Designing a minibinder for an Acidimicrobiales rRNA methylase domain

A helical tryptophan is the landmark of this site, with a hydrophobic, proline-rich patch and a group of arginines nearby. The target is the ribosomal RNA adenine methylase transferase N-terminal domain-containing protein from Acidimicrobiales, and its partner is a 93-residue minibinder. All structures and binding outcomes here are computed, not measured.

Target sequence: MSGAAGPWGWHQLDRRWCRRLVEQADIRPGELVLDVGAGTGAITSELVDAGARVVAVELHARRAATLRNRFAGRPVKVVQADASALRLPGRPFKVVANPPFAISTALLRQLTNPRSHLEQAALVLPAWAAVRWAAGRGVGGIASRSRFTIELGSRVPARGFRPAPPEAARLLLIRRSGPTPRRAPRSG

Starting binder: DDDDDDSSTYRSQKRKFFAMMLKYFDDLLENGWTDEDIDRVAMIVMFANEETYEKLREALSRLSEMAKAGASNDEILEVFMEFIKELLEENQQ

This is the structural model for those sequences.
């Protein structure tokens, strides 16, 4: 691994672990689920098999094109976008993702903001980051704790990825526990 | 702990670094570091090349010697923040 590698953290989660992640997310048929940093579509594939309608978010044009081809005719919409500025659905949704670590703080800020319709998220993150955020360190102390429960989930060993990351990962589990925001018209 | 080779030792140094990041997290924010700065530092250390690894080892050794010599948490924090600033400046490209 040379210093010229530059790119941060694109570690593909093994198929077995993708399946476990999706099972823990309790996906029901017809639910809207975002796969942020979809990569090759490993998590998206398991979400589709579980009956979800998937929005697969991918920054890189080549990867987005490959995803569109792979999931042609399937309930998958591929969005080429920077996940740090992603526009979230205005209706209930879940997130199941192994996102790029570099955008994870911005993603969490978006997912937990007061206008978010997030119902549940299962994020695969470096163990340090998952521990930090579950402890309320950063993202405004996860100021959304009145709206969300945030817990550590399962450990994913480094060998569960290709290429293996420099440390094990953990799931960060986010569940709505407060009222869902309304699309209220502006009051007069 | 498994310190059988350079890989083992490097992993140990990363763990020490991340333990310090958690210990001083609120202090870092109070001193003007953003969540994004902290994420960038974490990435640099997680994927450290050989040059960065040597700097990490030297910085942690210095911090350890300061602690043994009775340096206050504020003194240790200041040196830690100087190191983090150096990492960010050297890896801005």
């Amino acid at each position: 691994m040379s210093g010229a590698a530059g790119p941060w953290g694109w570690h593909q989660l093994d198929r077995r672990w993708c399946r476990r992640l999706v099972e823990q997310a309790d996906i029901r048929p017809g639910e809207l689920v975002l796969d942020v940093g979809a990569g090759t579509g490993a998590i998206t594939s398991e979400l589709v098999d579980a009956g979800a309608r998937v929005v697969a978010v991918e920054l890189h044009a080549r990867r987005a094109a490959t995803l569109r081809n792979r999931f042609a005719g399937r309930p998958v919409k591929v969005v080429q976008a920077d996940a740090s500025a992603l526009r979230l659905p205005g209706r209930p949704f879940k997130v199941v993702a192994n996102p790029p670590f570099a955008i994870s703080t911005a993603l969490l800020r978006q997912l937990t903001n007061p206008r978010s319709h997030l119902e549940q998220a299962a994020l695969v993150l470096p163990a340090w980051a998952a521990v930090r955020w579950a402890a309320g360190r950063g993202v405004g102390g996860i100021a959304s704790r009145s709206r969300f429960t945030i817990e550590l989930g399962s450990r994913v060993p480094a060998r569960g990825f290709r290429p293996a990351p420099p440390e094990a990962a953990r799931l960060l589990l986010i569940r709505r526990s407060g009222p869902t925001p309304r699309r209220a018209p502006r009051s007069g | 702990d498994d310190d059988d080779d350079d890989s083992s030792t490097y992993r140990s140094q990363k763990r020490k670094f991340f333990a310090m990041m958690l210990k001083y997290f609120d202090d870092l924010l109070e001193n003007g570091w953003t969540d994004e700065d902290i994420d960038r530092v974490a990435m640099i250390v997680m994927f450290a090349n050989e040059e960065t690894y040597e700097k990490l080892r030297e910085a942690l050794s210095r911090l350890s010697e300061m602690a043994k010599a009775g340096a206050s948490n504020d003194e240790i924090l200041e040196v830690f923040m100087e190191f983090i600033k150096e990492l960010l400046e050297e890896n801005q490209q």

Target residues are always marked as such; all others are the binder's. At the start, F18, M21 and L22 of binder helix 1 and I38 and A42 of helix 2 surround target W128. D26, D35, E36 and D39 pair with target arginines, while M43, M46 and F47 cover the hydrophobic patch. Each mutant is built from and compared with the current lead, initially this design.

1. Problem: Is F18->D + D26->E + D35->E predicted to be the better binder? Solution: No, it is predicted far worse. In the lead, F18 rests on target W128, D26 pairs with target R137, and D35 engages target T105, R109, R132 and the V139 backbone. The mutant cannot be placed reliably. A charge beside tryptophan may be costly, though the longer acids could share the blame.

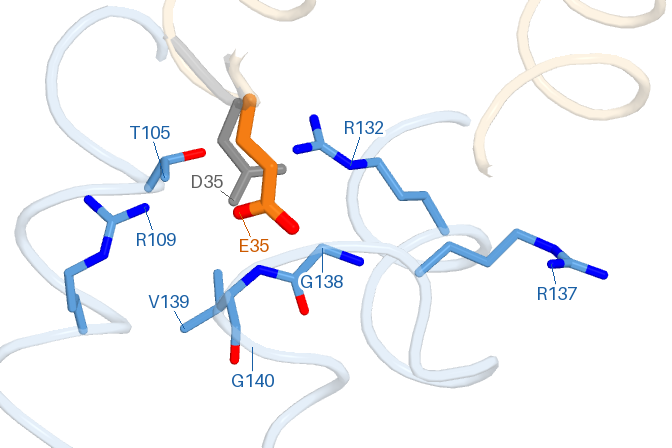
D35->E overlaid on the earlier pose, with the old side chain gray, the new one orange and target residues, including T105, R109 and R132, blue. The close-ups each come from a single predicted structure, whose polar contacts are dashed; some don't hold up in repeat predictions, and the text doesn't count them.

2. Problem: What's the modelled binding outcome of D39->Q + F47->Y? Solution: A large improvement, making this the current lead. Q39 stays against target F101 but trades aspartate's links to target T105 and R132 for a hydrogen bond to target S104. Y47 keeps target P166, leaves target W8 for P7, and hydrogen-bonds to target H11. Its hydroxyl plausibly suits this polar edge of the patch, but neither replacement is tested alone.

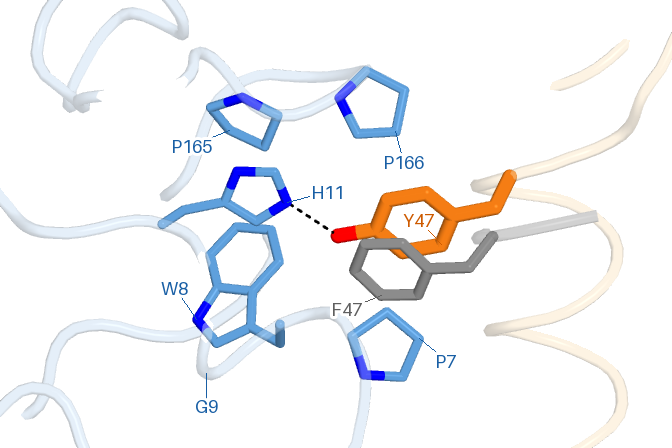
F47->Y beside target P7, W8, H11 and P166.

3. Problem: What is the expected binding outcome of S8->A + L22->I? Solution: Probably much diminished binding. Position 8 makes no lasting contact in either form. L22 lies against target V131 and R132, whereas I22 meets target W128 and V131, and D35 loses its hydrogen bond to target T105. Isoleucine branches closer to the backbone, which may alter the fit.

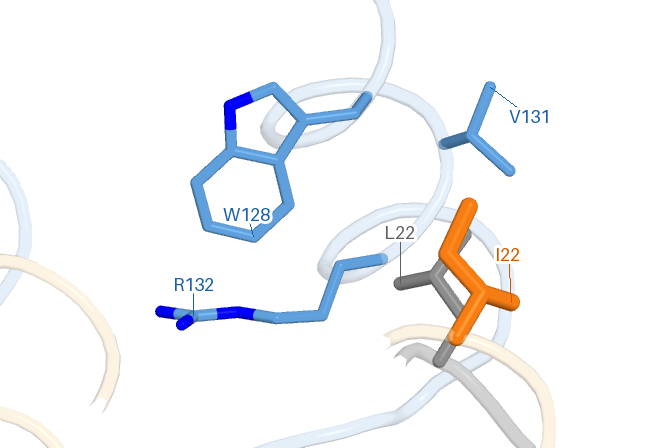
L22->I near target W128, V131 and R132.

4. Problem: With F18->L + M46->H, is the binder predicted to become less sticky? Solution: Yes, far less sticky. F18 covers target W128, and M46 reaches among target W8, P126, P166 and E167; no dependable arrangement emerges for the mutant. Leucine offers less surface than phenylalanine, and rigid, polar histidine may fit poorly where methionine can bend.

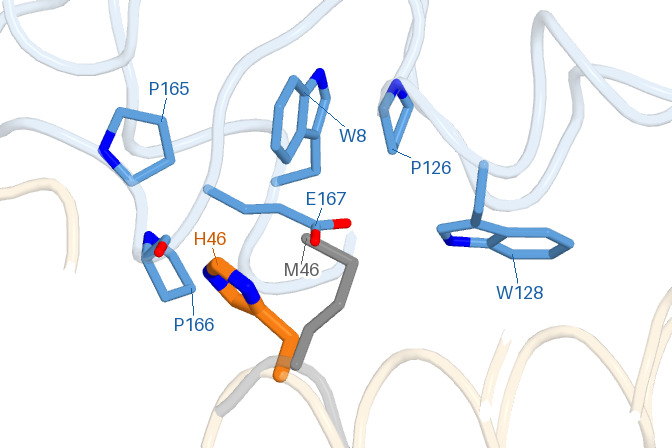
M46->H overlaid on the earlier pose, among target W8, P126, P166 and E167.

5. Problem: Is K23->A + D26->E + Y47->W predicted to bind better? Solution: No, far worse. In the lead, K23 only grazes target R137, D26 hydrogen-bonds to the target G138 backbone, and Y47 to target H11. The mutant's placement is uncertain, so its contacts are unknown. Tryptophan's bulk and lack of a hydroxyl could matter, as could the longer acid.

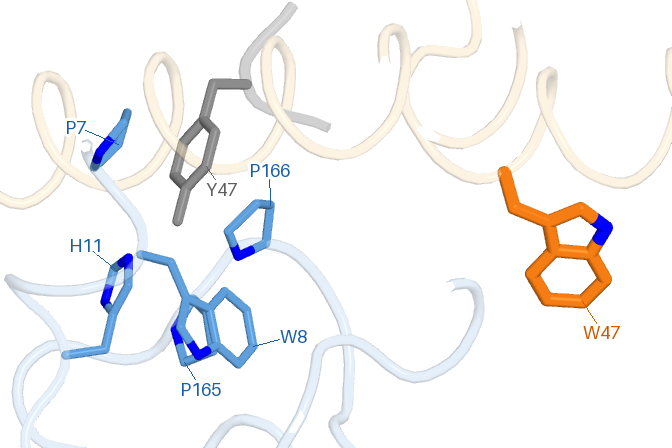
Y47->W overlaid on the earlier pose, near target P7, H11 and P166.

6. Problem: What's the computed binding outcome of F18->N + F25->E + A42->Q? Solution: A reduction. N18 retains little of phenylalanine's contact with target W128, and M21 loses that ring too, while Q42 touches it as alanine does. E25 gives up target G138 but stays by target R137 and forms a salt bridge with target R132. Poorer hydrophobic cover of the tryptophan may outweigh the new charge pair.

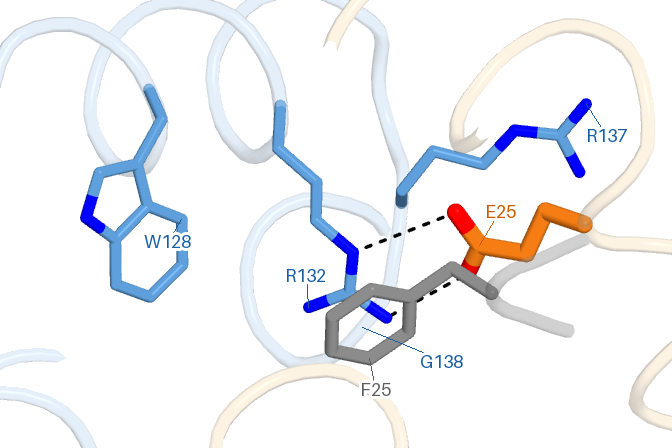
F25->E with target W128, R132, R137 and G138.

7. Problem: What binding outcome is expected of L22->I + D35->E? Solution: Probably greatly diminished binding. The lead's L22 contacts target V131 and R132, and its D35 bonds with target T105 and R132. The mutant has no trustworthy bound structure. Glutamate may be too long for those partners, but its effect cannot be separated from isoleucine's.

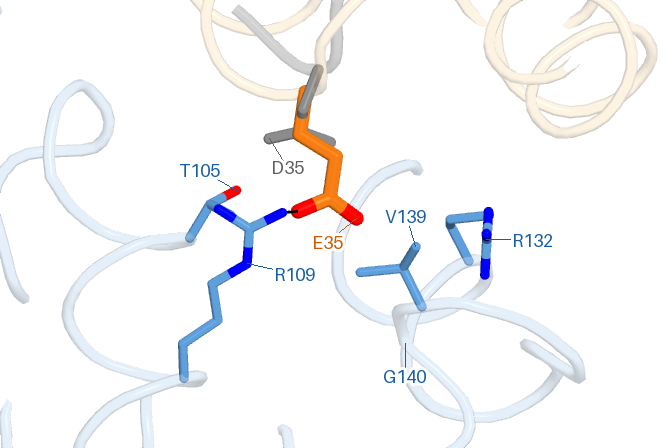
D35->E near target T105, R109, R132 and V139.

8. Problem: Does L29->R + D35->T make the modelled binder less sticky? Solution: Yes, much less. L29 leans on target G138 and D35 links target T105 and R132, but where the mutant sits is unresolved. Adding a positive charge while removing a negative one plausibly works against an arginine-rich surface.

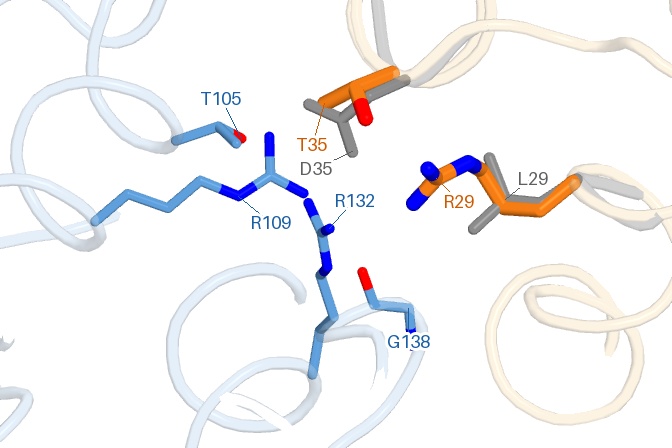
L29->R + D35->T overlaid on the earlier pose, with target T105, R109, R132 and G138.

9. Problem: Is F25->D + W33->F + A42->G predicted to be the better binder? Solution: Yes, predicted better, and it becomes the current lead. Like phenylalanine, D25 lies along target R132 and R137, and it adds a salt bridge to the former. G42 only brushes target W128, where alanine makes fuller contact, and loop position 33 has no persistent partner before or after. D26 regains the salt bridge to target R137 that it has in the starting design. Charge matching and extra room for the tryptophan may both help, though neither is isolated.

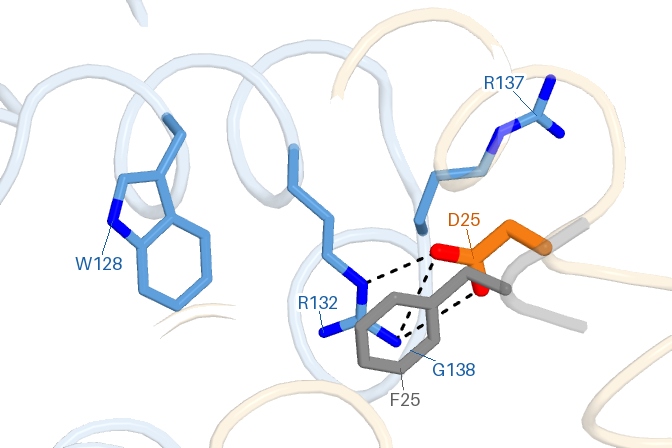
F25->D with target W128, R132, R137 and G138.

10. Problem: What's the predicted binding outcome of F18->I + L22->V? Solution: A large reduction. I18 still meets target W128, but M21 no longer does. Leucine spans target R132 and R137, whereas V22 scarcely reaches the latter. The smaller, branched side chains probably leave this face of helix 1 underfilled.

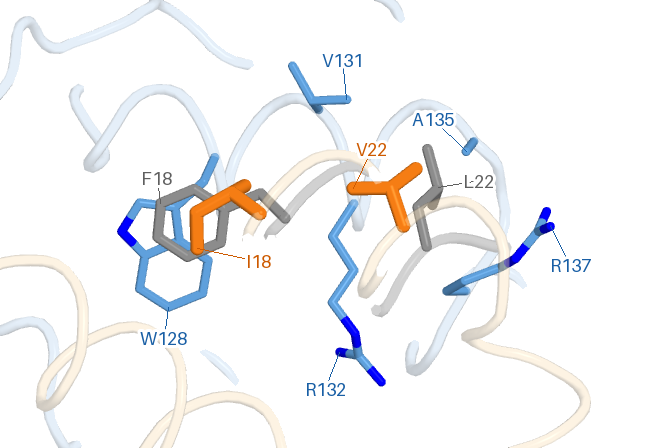
F18->I + L22->V near target W128, R132 and R137.

11. Problem: What is the expected binding outcome of Q13->V + L22->I? Solution: Probably diminished binding. Neither residue at position 13 holds on to the target. I22 keeps leucine's contact with target R132 but drops target R137, and M21 loses target W128. Looser packing is one possible cause, and valine's weaker preference for helices is another.

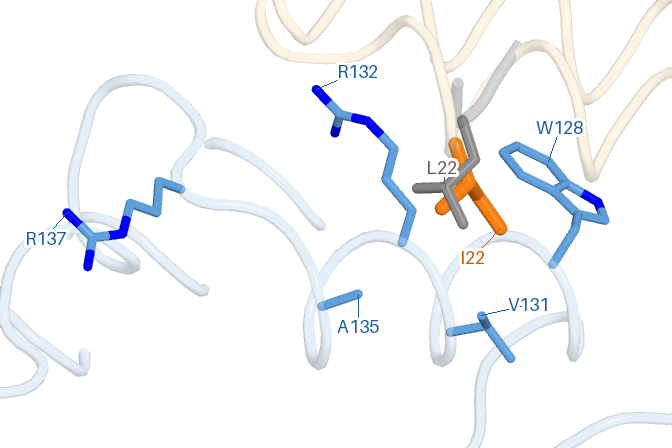
L22->I beside target W128, R132 and R137.

12. Problem: With K14->M + M20->F + L22->I, is the binder expected to be less sticky? Solution: Yes, far less sticky. K14's salt bridge with target E167 gives way to a methionine contact with target P166, while position 20 remains unengaged. Position 22 moves from target R132 and R137 to target W128. The whole binder shifts, and D35 loses its bond to the target V139 backbone. The missing charge pair may contribute to that drift.

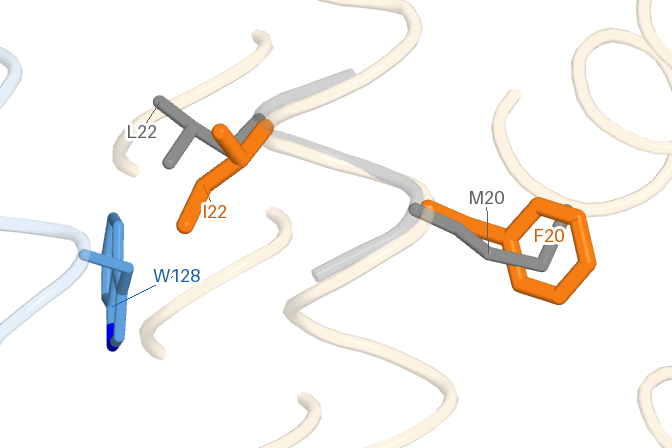
M20->F + L22->I with target W128, the old binder overlaid on the new pose.

13. Problem: Is K14->S + M43->P + N91->M predicted to bind better? Solution: No, far worse. S14 hardly reaches target E167, lysine's salt-bridge partner. P43 keeps methionine's contact with target F101 but not target W128, and position 91 has no regular contact either way. Proline may distort helix 2, consistent with Q39 losing target F101, though the lost charge could also count.

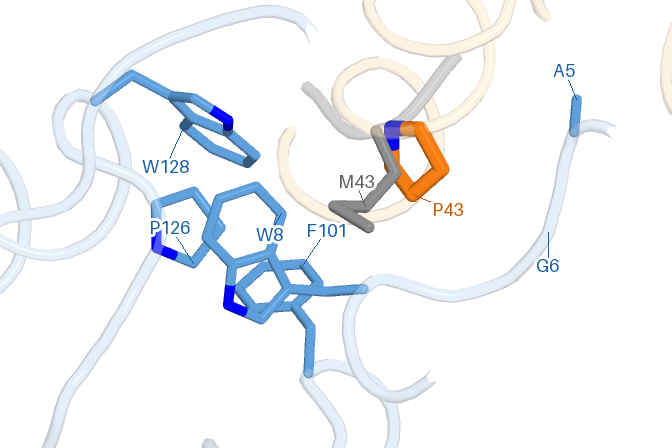
M43->P among target W8, F101, P126 and W128.

14. Problem: What's the modelled binding outcome of L22->I + Y53->R? Solution: No meaningful shift, so the current lead stays. Position 22 exchanges target R132 and R137 for target V131, and position 53, in helix 3, has no settled contact in either form. K14 gains a hydrogen bond to the target P166 backbone, and D35 a salt bridge with target R109. These gains may offset losses, but the contacts do not clearly explain why isoleucine is tolerated here.

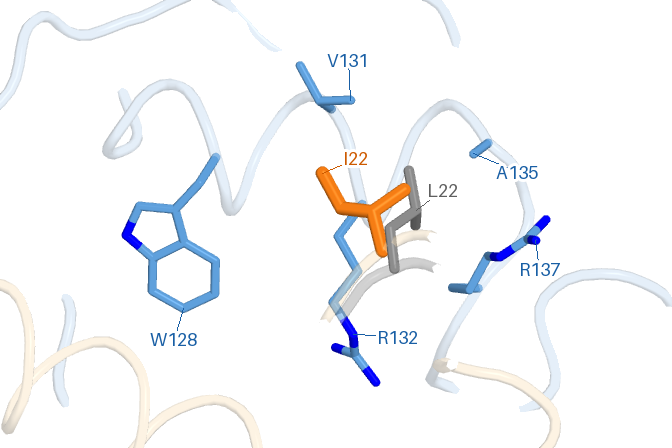
L22->I with target V131, R132 and R137.

15. Problem: What binding outcome is expected of M21->A + G42->S + M43->L? Solution: Probably diminished binding. A21 loses methionine's contact with target W128, while S42 sits against that ring more than glycine does. L43 preserves the contacts with target F101 and W128. Lost cover at position 21 or crowding at 42 could be responsible.

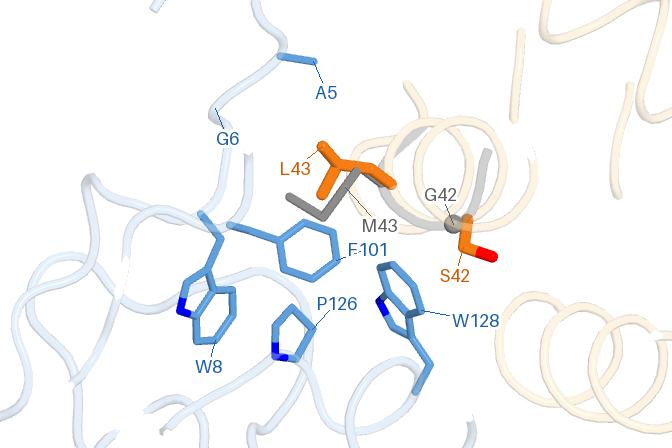
G42->S + M43->L near target F101, P126 and W128.

The best design overall is mutant 9, which carries F25->D + W33->F + D39->Q + A42->G + F47->Y relative to the start. It is predicted to bind far better than the starting binder, and its interface is modelled with confidence.

Final binder: DDDDDDSSTYRSQKRKFFAMMLKYDDDLLENGFTDEDIQRVGMIVMYANEETYEKLREALSRLSEMAKAGASNDEILEVFMEFIKELLEENQQ

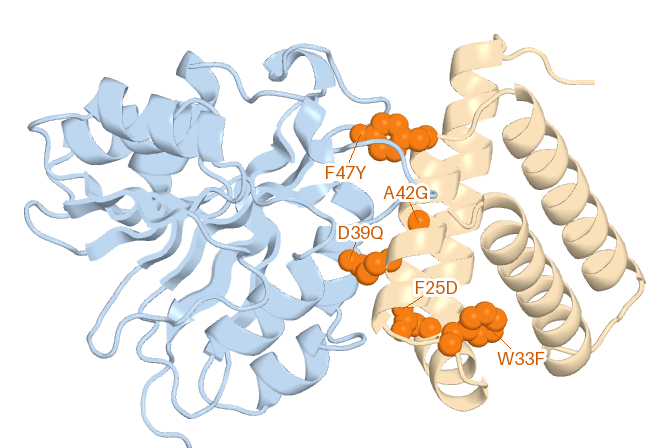
The whole final complex, with the target pale blue, the binder pale orange and side chains that differ from the start as orange spheres.

What does this target want? The predictions favor hydrophobic cover for target W128 from F18, M21, M43 and M46, with a very small residue at 42. They favor short acids facing the arginines, with D25 and D35 at target R132 and D26 at target R137, and leucine at 22 lying alongside. E36 pairs with target R109, and K14 with target E167. Neutral, polar Q39 ends up against target F101, W128 and W133 while hydrogen-bonding to target R132, and Y47 offers a ring to the target prolines and a hydrogen bond to target H11.

The predictions disfavor mutants that shrink positions 18, 21 or 22, lengthen the acids at 26 or 35, remove the charge at 14 or 35, or introduce R29, P43, H46 or W47. Isoleucine at 22 is at best part of a neutral change. Because the replacements all come in combinations, each preference remains an inference.